Interviewer: The target is the signal recognition particle 19 kDa protein from a Thermoprotei archaeon: MKGRDYLVIWPVYFDLNRSRSEGRKVAKKYAIPNPSLRDLVEAIKKLGLEHIVEENKYYPKFWWLYKGRVLVKKREPKSKLLKKIGEILRSSYELSGKRK

The starting nanobody, numbered sequentially, is: EVQLLESGGGLVQAGDSLRLSCAASGRTSSIFRMGWFRQAPGKEREFVAAIILKYGVEYYADSVKGRFTISRDNAKNTVYLQMNSLKPEDTAIYYCAAELGPYDGPRPTYDGYYYWGQGTQVTVSS

Predicted starting complex, target first:
């Protein structure tokens, strides 16, 4: 299913409440509290990125359960992609339930 | 420092269109997001629309989705709000706002909008 043309993106990568050793992959300024698979998918859609959602995959390694991940077509280095996604996640979070 | 200058407000009839403009000047290279808020008499200021300048990603309040369109001209550091099918409930002072770069820390004051224009009045008569 996943080939080398896709990058695997997990919601935990953007979790403000997790350390990097626990799975966060971005600086805290690119993270939000309790990111969901739906939050991640919406950010990826807003960026117009080709992707595949895998709802029944579990995040390995820390037995923390983040059910679901997104495969994003690789068109740039993963670190740049993660920062873009994080910027959108932060922006959407700030607008979702807060007075502006 | 950044300065925001709104224009394009006015008095119109229900069903009409208006186009608001917001030109940014000063240290504009640091602006991450620009947007529009509005405040009707006796009500709290509410979000209308925003655009992330770098990516062109747009956000809309549910009350204006499908009727209002935000757009940008990065060369002019200007954003526009095209307001179609205006209704009397759209009557408000419309404020342009700008958020600088990725926000430091978990939550900025007023959710990251640091610079505000003086506002432009939009009045929609029935």
């Amino acid at each position: 299913m996943k080939g080398r043309d896709y990058l695997v993106i997990w919601p935990v990568y953007f979790d403000l409440n997790r350390s990097r050793s626990e799975g966060r992959k971005v600086a805290k300024k690119y993270a939000i509290p309790n990111p969901s698979l739906r939050d991640l998918v919406e950010a990826i859609k807003k960026l117009g990125l080709e992707h595949i959602v895998e709802e029944n995959k579990y995040y390995p390694k820390f037995w923390w359960l983040y059910k679901g991940r997104v495969l994003v077509k690789k068109r740039e280095p993963k670190s740049k992609l993660l920062k873009k996604i994080g910027e959108i996640l932060r922006s959407s979070y700030e607008l979702s339930g807060k007075r502006k | 420092e950044v300065q925001l200058l709104e224009s394009g407000g006015g008095l119109v009839q229900a069903g009409d269109s208006l186009r608001l403009s917001c030109a940014a000047s000063g240290r504009t290279s640091s602006i991450f997001r620009m947007g529009w808020f509005r405040q009707a008499p006796g009500k709290e200021r509410e979000f209308v629309a925003a655009i992330i300048l770098k990516y062109g990603v747009e956000y809309y309040a549910d009350s204006v989705k499908g009727r209002f369109t935000i757009s940008r001209d990065n060369a002019k550091n200007t954003v526009y709000l095209q307001m179609n099918s205006l209704k009397p409930e759209d009557t408000a002072i419309y404020y342009c706002a700008a958020e600088l770069g990725p926000y430091d820390g978990p939550r900025p004051t007023y959710d990251g909008y640091y610079y505000w224009g003086q506002g432009t009045q939009v009045t929609v008569s029935s």

Designer: All structures and binding outcomes here are computed predictions, not assay results.

Interviewer: What would you expect P102->L, in the binder's CDR3, to do to binding?

Designer: Probably strengthen it, so it stays. Proline touches only target Y30, while leucine also reaches K29, E87 and R90, plausibly lying against the carbon stems of those charged side chains.

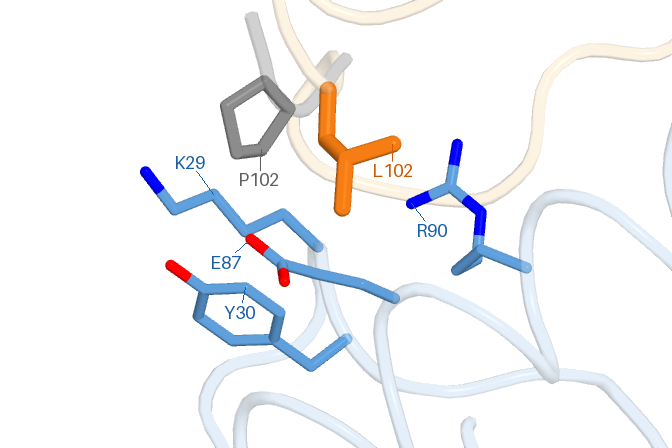
P102->L, with the old side chain gray, the new one orange, and target K29, Y30, E87 and R90 blue. Each close-up shows one of several predicted models, with close polar atoms joined by dashes; the discussion ignores those that don't recur across predictions.

Interviewer: Does E58->T in CDR2, with Y103->H in CDR3, hurt or help?

Designer: It is predicted to help, and both carry forward. Their own contacts don't explain why: position 58 still grazes target K46, and the backbone at 103 still hydrogen-bonds to R90. Elsewhere, binder T109 gains target L95 while binder R107 loses its packing against E94.

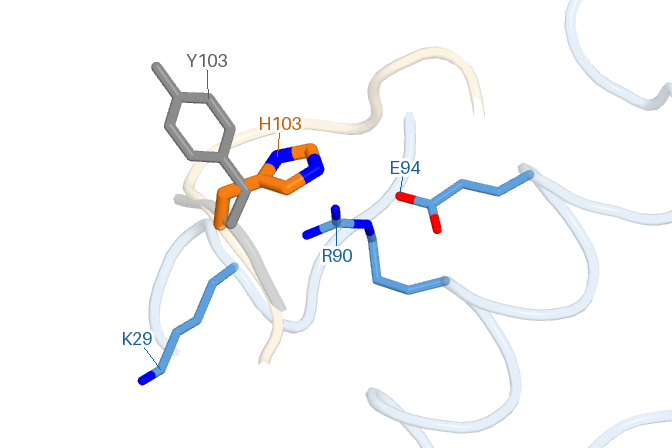
Y103->H near target K29, R90 and E94.

Interviewer: Which binds more tightly, the Y59->L variant or the best design so far?

Designer: The best design so far, by prediction. This CDR2 tyrosine lies against target K46, S91, S92 and L95 and hydrogen-bonds to I88 and S92. Leucine, lacking the ring and hydroxyl, keeps only K46 and S91.

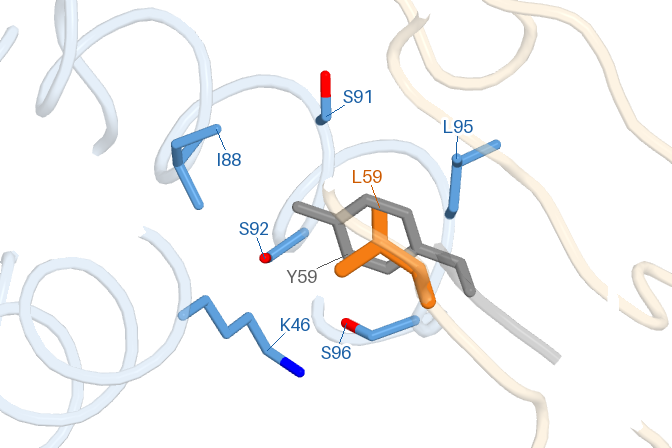
Y59->L beside target K46, I88, S91, S92 and L95.

Interviewer: What should Y59->A with H103->Y do?

Designer: Probably weaken binding greatly, and no reliable pose emerges. Earlier designs tolerate tyrosine at 103, so I suspect the alanine, which removes Y59's ring and hydroxyl.

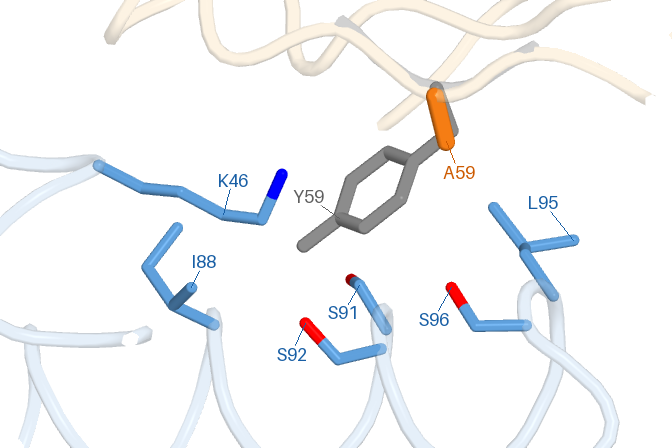
Y59->A laid onto the earlier design's pose, near target K46, S91, S92 and L95.

Interviewer: Do A50->Q, L102->R and R107->L help or hurt?

Designer: They are predicted to hurt badly, leaving the binder's placement uncertain. A50 and R107 only skim the target beforehand. Arginine at 102 might be repelled by target K29 and R90, but the edits can't be separated.

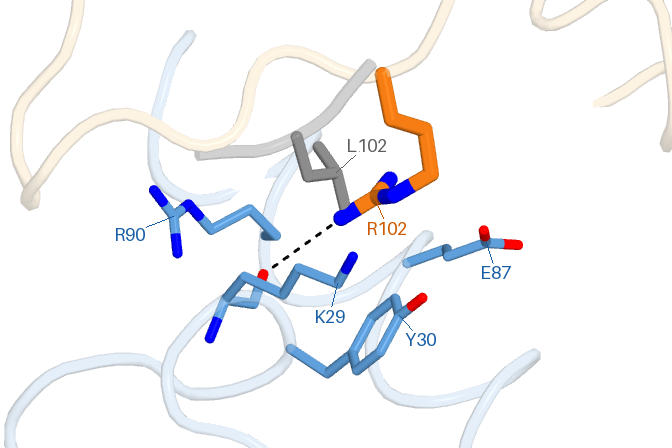
L102->R with target K29, Y30, E87 and R90.

Interviewer: How does F32->W in CDR1, with H103->I, compare with the best design so far?

Designer: Its modelled binding is weaker. Position 32 shifts from target E87 to S91, and binder K54 loses its salt bridge to E87. Isoleucine keeps the backbone bond to target R90, so the bulkier tryptophan may be what unsettles the interface.

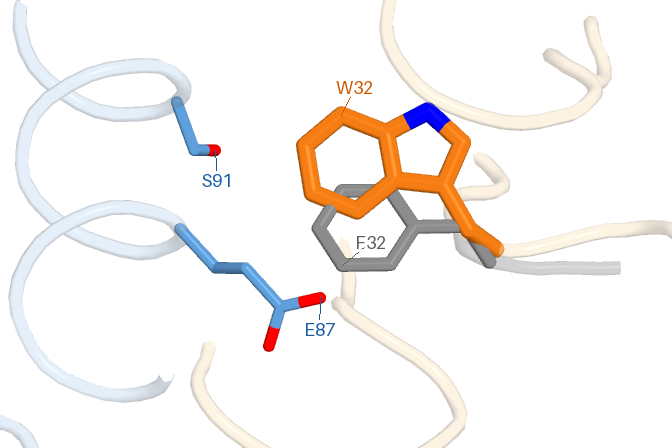
F32->W beside target E87 and S91.

Interviewer: What do you expect from H103->F alone?

Designer: Much weaker predicted binding. Phenylalanine settles against target K29 and Y30, but binder positions 103 and 105 both lose their backbone bonds to R90. The ring seems to draw the loop out of position.

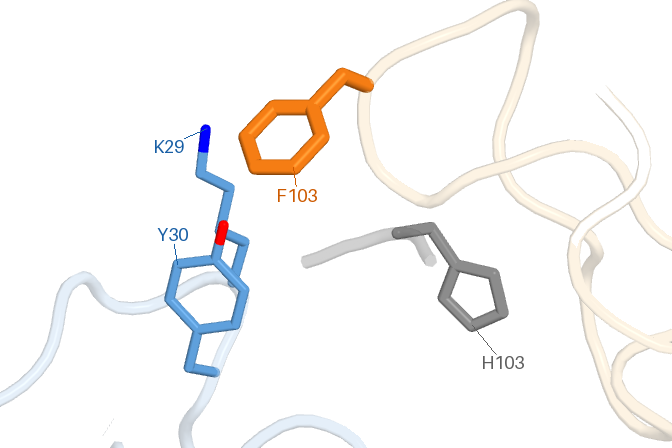
H103->F near target K29 and Y30, with the old binder laid onto the new pose.

Interviewer: Is D104->L with P106->V a help or a hindrance?

Designer: A severe hindrance, as computed. Proline nestles among target L16, P33, R90 and Y93, whereas valine just brushes R90. Position 104 makes only glancing contacts either way, so vacating that largely hydrophobic patch may be the main cost.

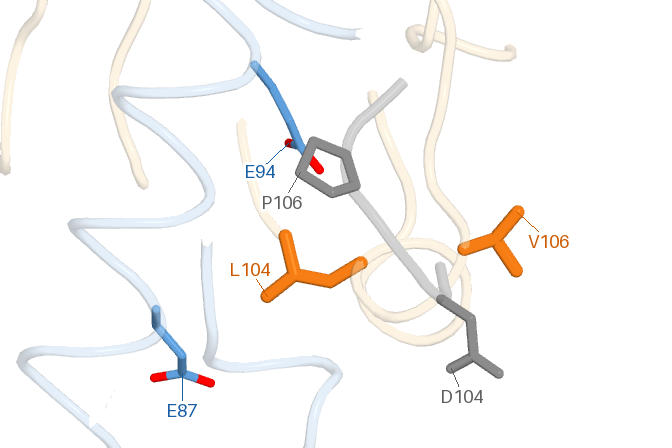
P106->V and D104->L with target E87 and E94, the old binder laid onto the new pose.

Interviewer: Which is tighter, a variant with I52->F and Y55->E in CDR2, or the best design so far?

Designer: The latter, by a wide predicted margin, and the variant has no dependable pose. Y55 normally covers target L47, K84, E87 and I88 and hydrogen-bonds to E87. Glutamate could repel E87, while phenylalanine at 52 could crowd target S91.

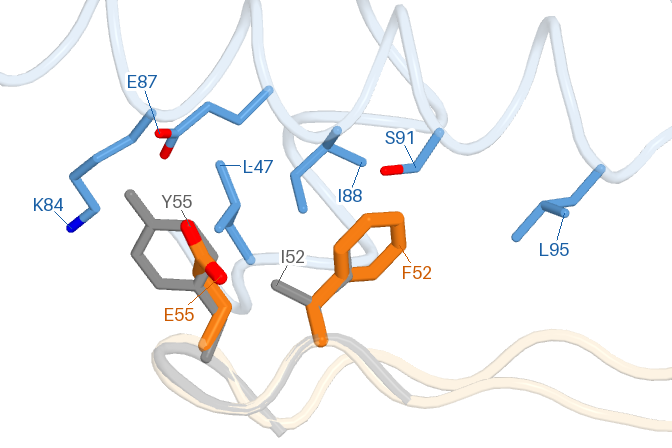
Y55->E and I52->F laid onto the earlier design's pose, near target L47, E87, I88 and S91.

Interviewer: What would R33->K with L102->V do?

Designer: Probably weaken binding. Lysine keeps the salt bridge to target E94 but gives up S91 and L95. Valine, shorter than leucine, scarcely reaches target K29 and leaves Y30, E87 and R90. Either loss could matter.

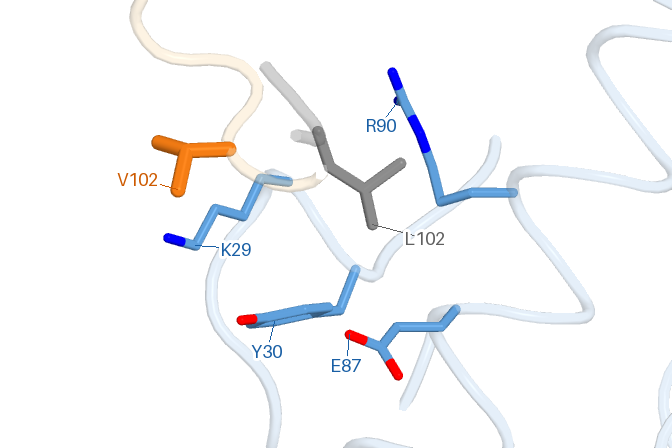
L102->V with target K29, Y30, E87 and R90.

Interviewer: Do Y55->H, Y59->L and L102->A together hurt or help?

Designer: They hurt heavily in the prediction, with no trustworthy pose. Three well-packed side chains shrink at once, and Y59->L is already unfavorable alone.

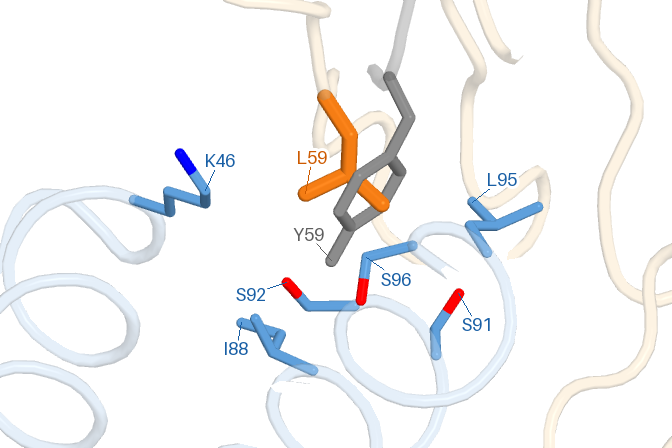
Y59->L near target K46, S91, S92 and L95.

Interviewer: How does Y55->S alone compare with the best design so far?

Designer: It is expected to bind far more weakly, and can't be placed with confidence. This isolates Y55. Serine keeps a hydroxyl, so the ring's reach and its packing against target L47 and I88 probably matter.

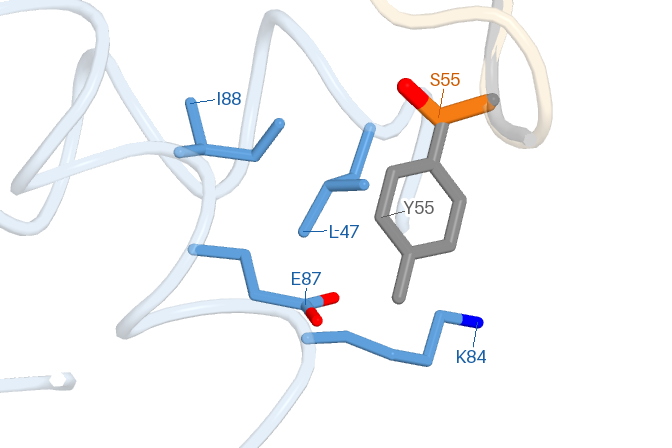
Y55->S laid onto the earlier design's pose, beside target L47, K84, E87 and I88.

Interviewer: What effect should F32->K with D104->Q have?

Designer: A large predicted weakening. Glutamine gains packing against target K29, but lysine at 32 finds no steady partner in place of E87. Binder K54 and L102 lose E87 too, suggesting that F32 supports that cluster.

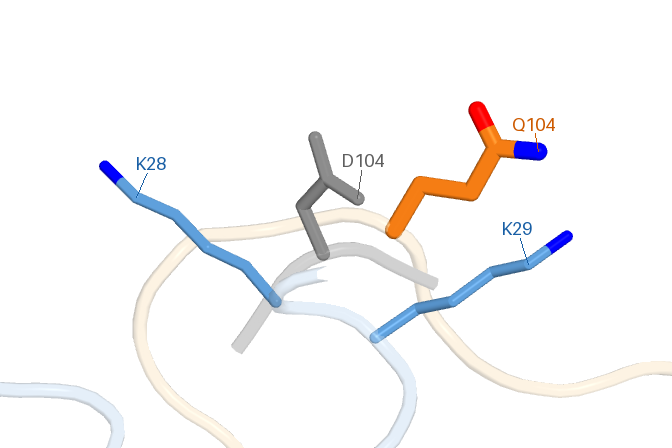
D104->Q beside target K28 and K29.

Interviewer: Do G105->K, P106->L and Y113->F, all in CDR3, hurt or help?

Designer: They help, as modelled, and all three stay. Position 105 keeps its backbone bond to target R90, and leucine covers the same patch as proline. F113 newly meets target L95, a good hydrophobic match, and binder D104 gains hydrogen bonds to K29 and R90. No single edit can take the credit.

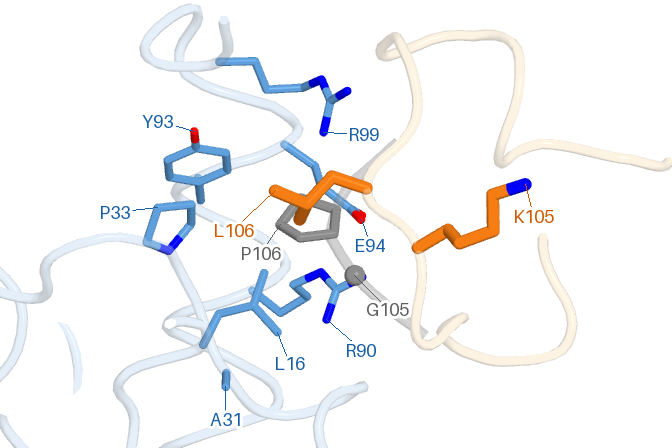
P106->L and G105->K with target L16, P33, R90 and Y93.

Interviewer: Which binds more tightly, H103->T with L106->P, or the best design so far?

Designer: Neither, since their predictions look equivalent, so H103 and L106 remain. Threonine preserves the backbone bond to target R90, and proline still covers L16, R90 and Y93. Hydrogen bonds gained and lost elsewhere in the loop may roughly cancel.

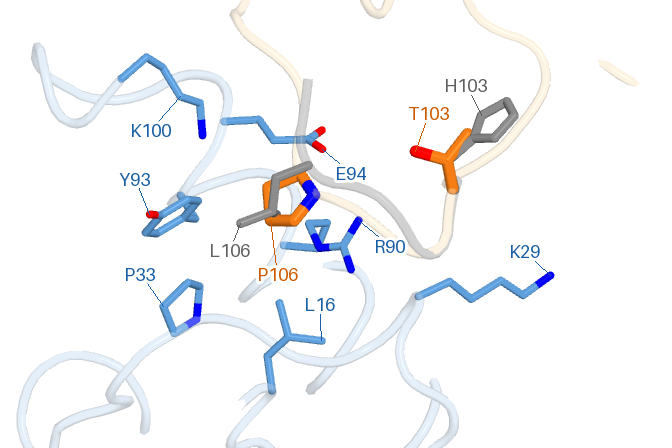
L106->P and H103->T with target L16, K29, P33, R90 and Y93.

Interviewer: What would you expect of I52->T with Y55->W?

Designer: Much weaker computed binding, without a credible pose. Tryptophan may be too large for tyrosine's site, or threonine may lose isoleucine's packing against target S91.

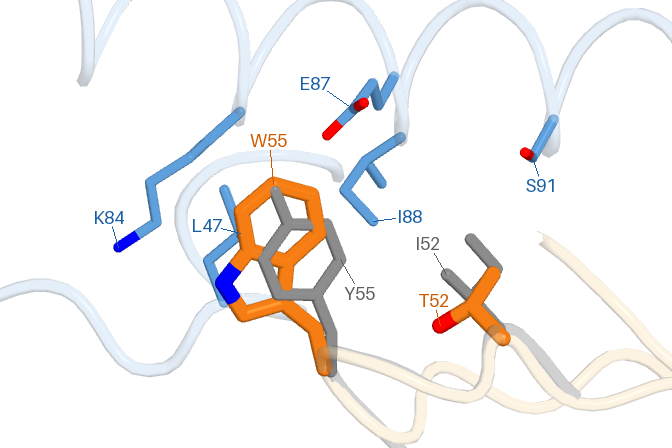
Y55->W and I52->T laid onto the earlier design's pose, near target L47, E87, I88 and S91.

Interviewer: Does R33->Y with Y59->H help or hurt?

Designer: It is predicted to hurt greatly. At 33, the salt bridge to target E94 becomes a hydrogen bond. Histidine at 59 still touches target S92 and L95 but loses the hydrogen bonds to I88 and S92, perhaps because it is shorter.

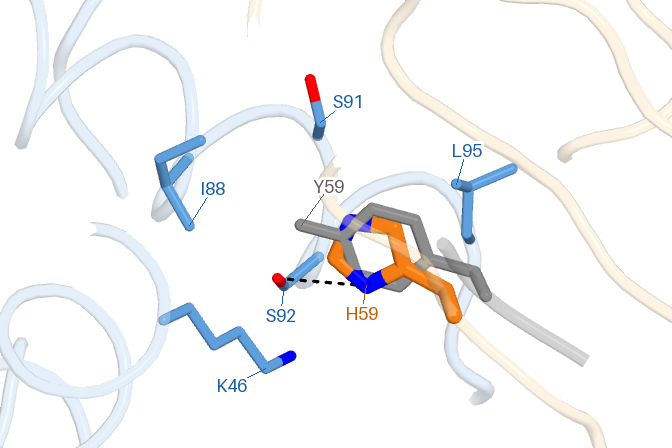
Y59->H beside target I88, S91, S92 and L95.

Interviewer: Between R33->M with G112->K and the best design so far, which is tighter?

Designer: The variant, by prediction, so both edits carry forward. Methionine gives up arginine's bonds to target S91 and E94 and rests against L95. Position 112, previously without steady contact, now touches L95 and forms a salt bridge to E94. The pair appears to hand the charge pairing to CDR3 while adding hydrophobic cover.

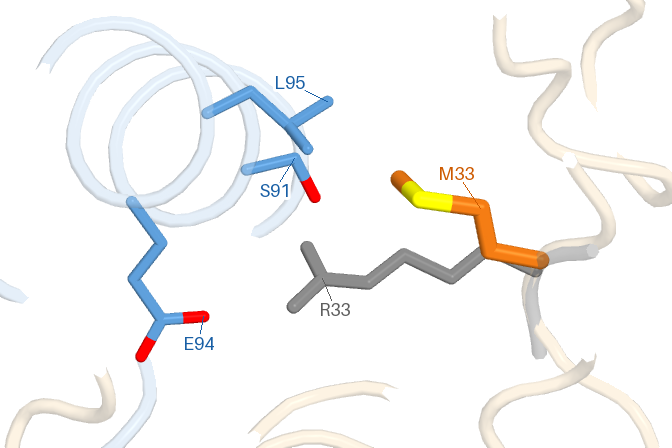
R33->M with target S91, E94 and L95.

Interviewer: What should V57->L with Y59->Q do?

Designer: Probably weaken binding sharply. Leucine keeps valine's contacts with target K46 and I88, but glutamine loses K46, S91 and the hydrogen bond to S92. That points toward Y59 again, without isolating it.

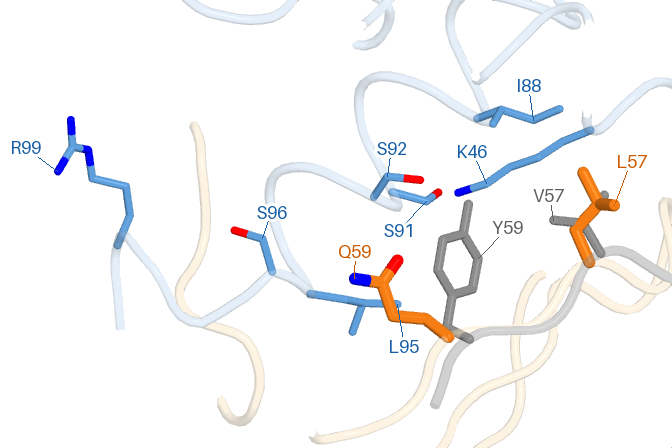
Y59->Q and V57->L near target K46, I88, S91, S92 and L95.

Interviewer: Which design comes out best overall?

Designer: The one carrying R33->M, E58->T, P102->L, Y103->H, G105->K, P106->L, G112->K and Y113->F. It is predicted to bind far better than the start, with a confidently modelled interface: EVQLLESGGGLVQAGDSLRLSCAASGRTSSIFMMGWFRQAPGKEREFVAAIILKYGVTYYADSVKGRFTISRDNAKNTVYLQMNSLKPEDTAIYYCAAELGLHDKLRPTYDKFYYWGQGTQVTVSS

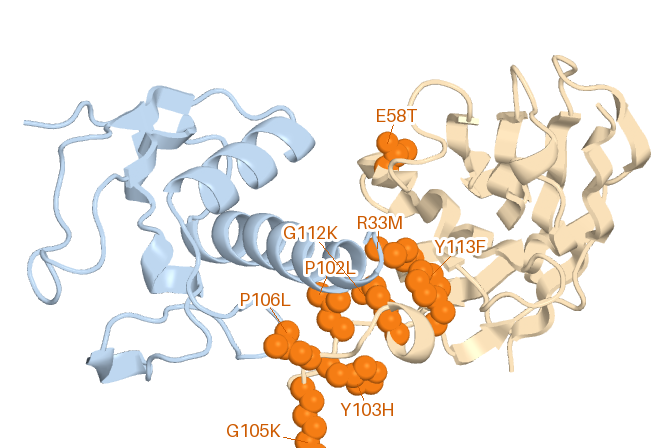
The final complex, with the target pale blue, the binder pale orange and side chains that differ from the start as orange spheres.

Interviewer: What does this target want from a binder?

Designer: The predictions favor two CDR2 tyrosines against its helices, each supplying both packing and hydrogen bonding: Y55 at target L47, E87 and I88, and Y59 at target K46, S91, S92 and L95. Binder F32 and K54 complete the group around target E87.

In CDR3, they favor leucine at 102, a backbone that hydrogen-bonds to target R90, and leucine or proline at 106 against target L16 and Y93. Target L95 suits hydrophobic neighbors such as binder M33, F47 and F113, while target E94 suits a positive partner, from binder position 33 or 112.

They disfavor replacing either tyrosine, even with another ring, and putting phenylalanine at 103. Changing F32, shrinking L102 and placing valine at 106 also look risky, though those edits appear only alongside others.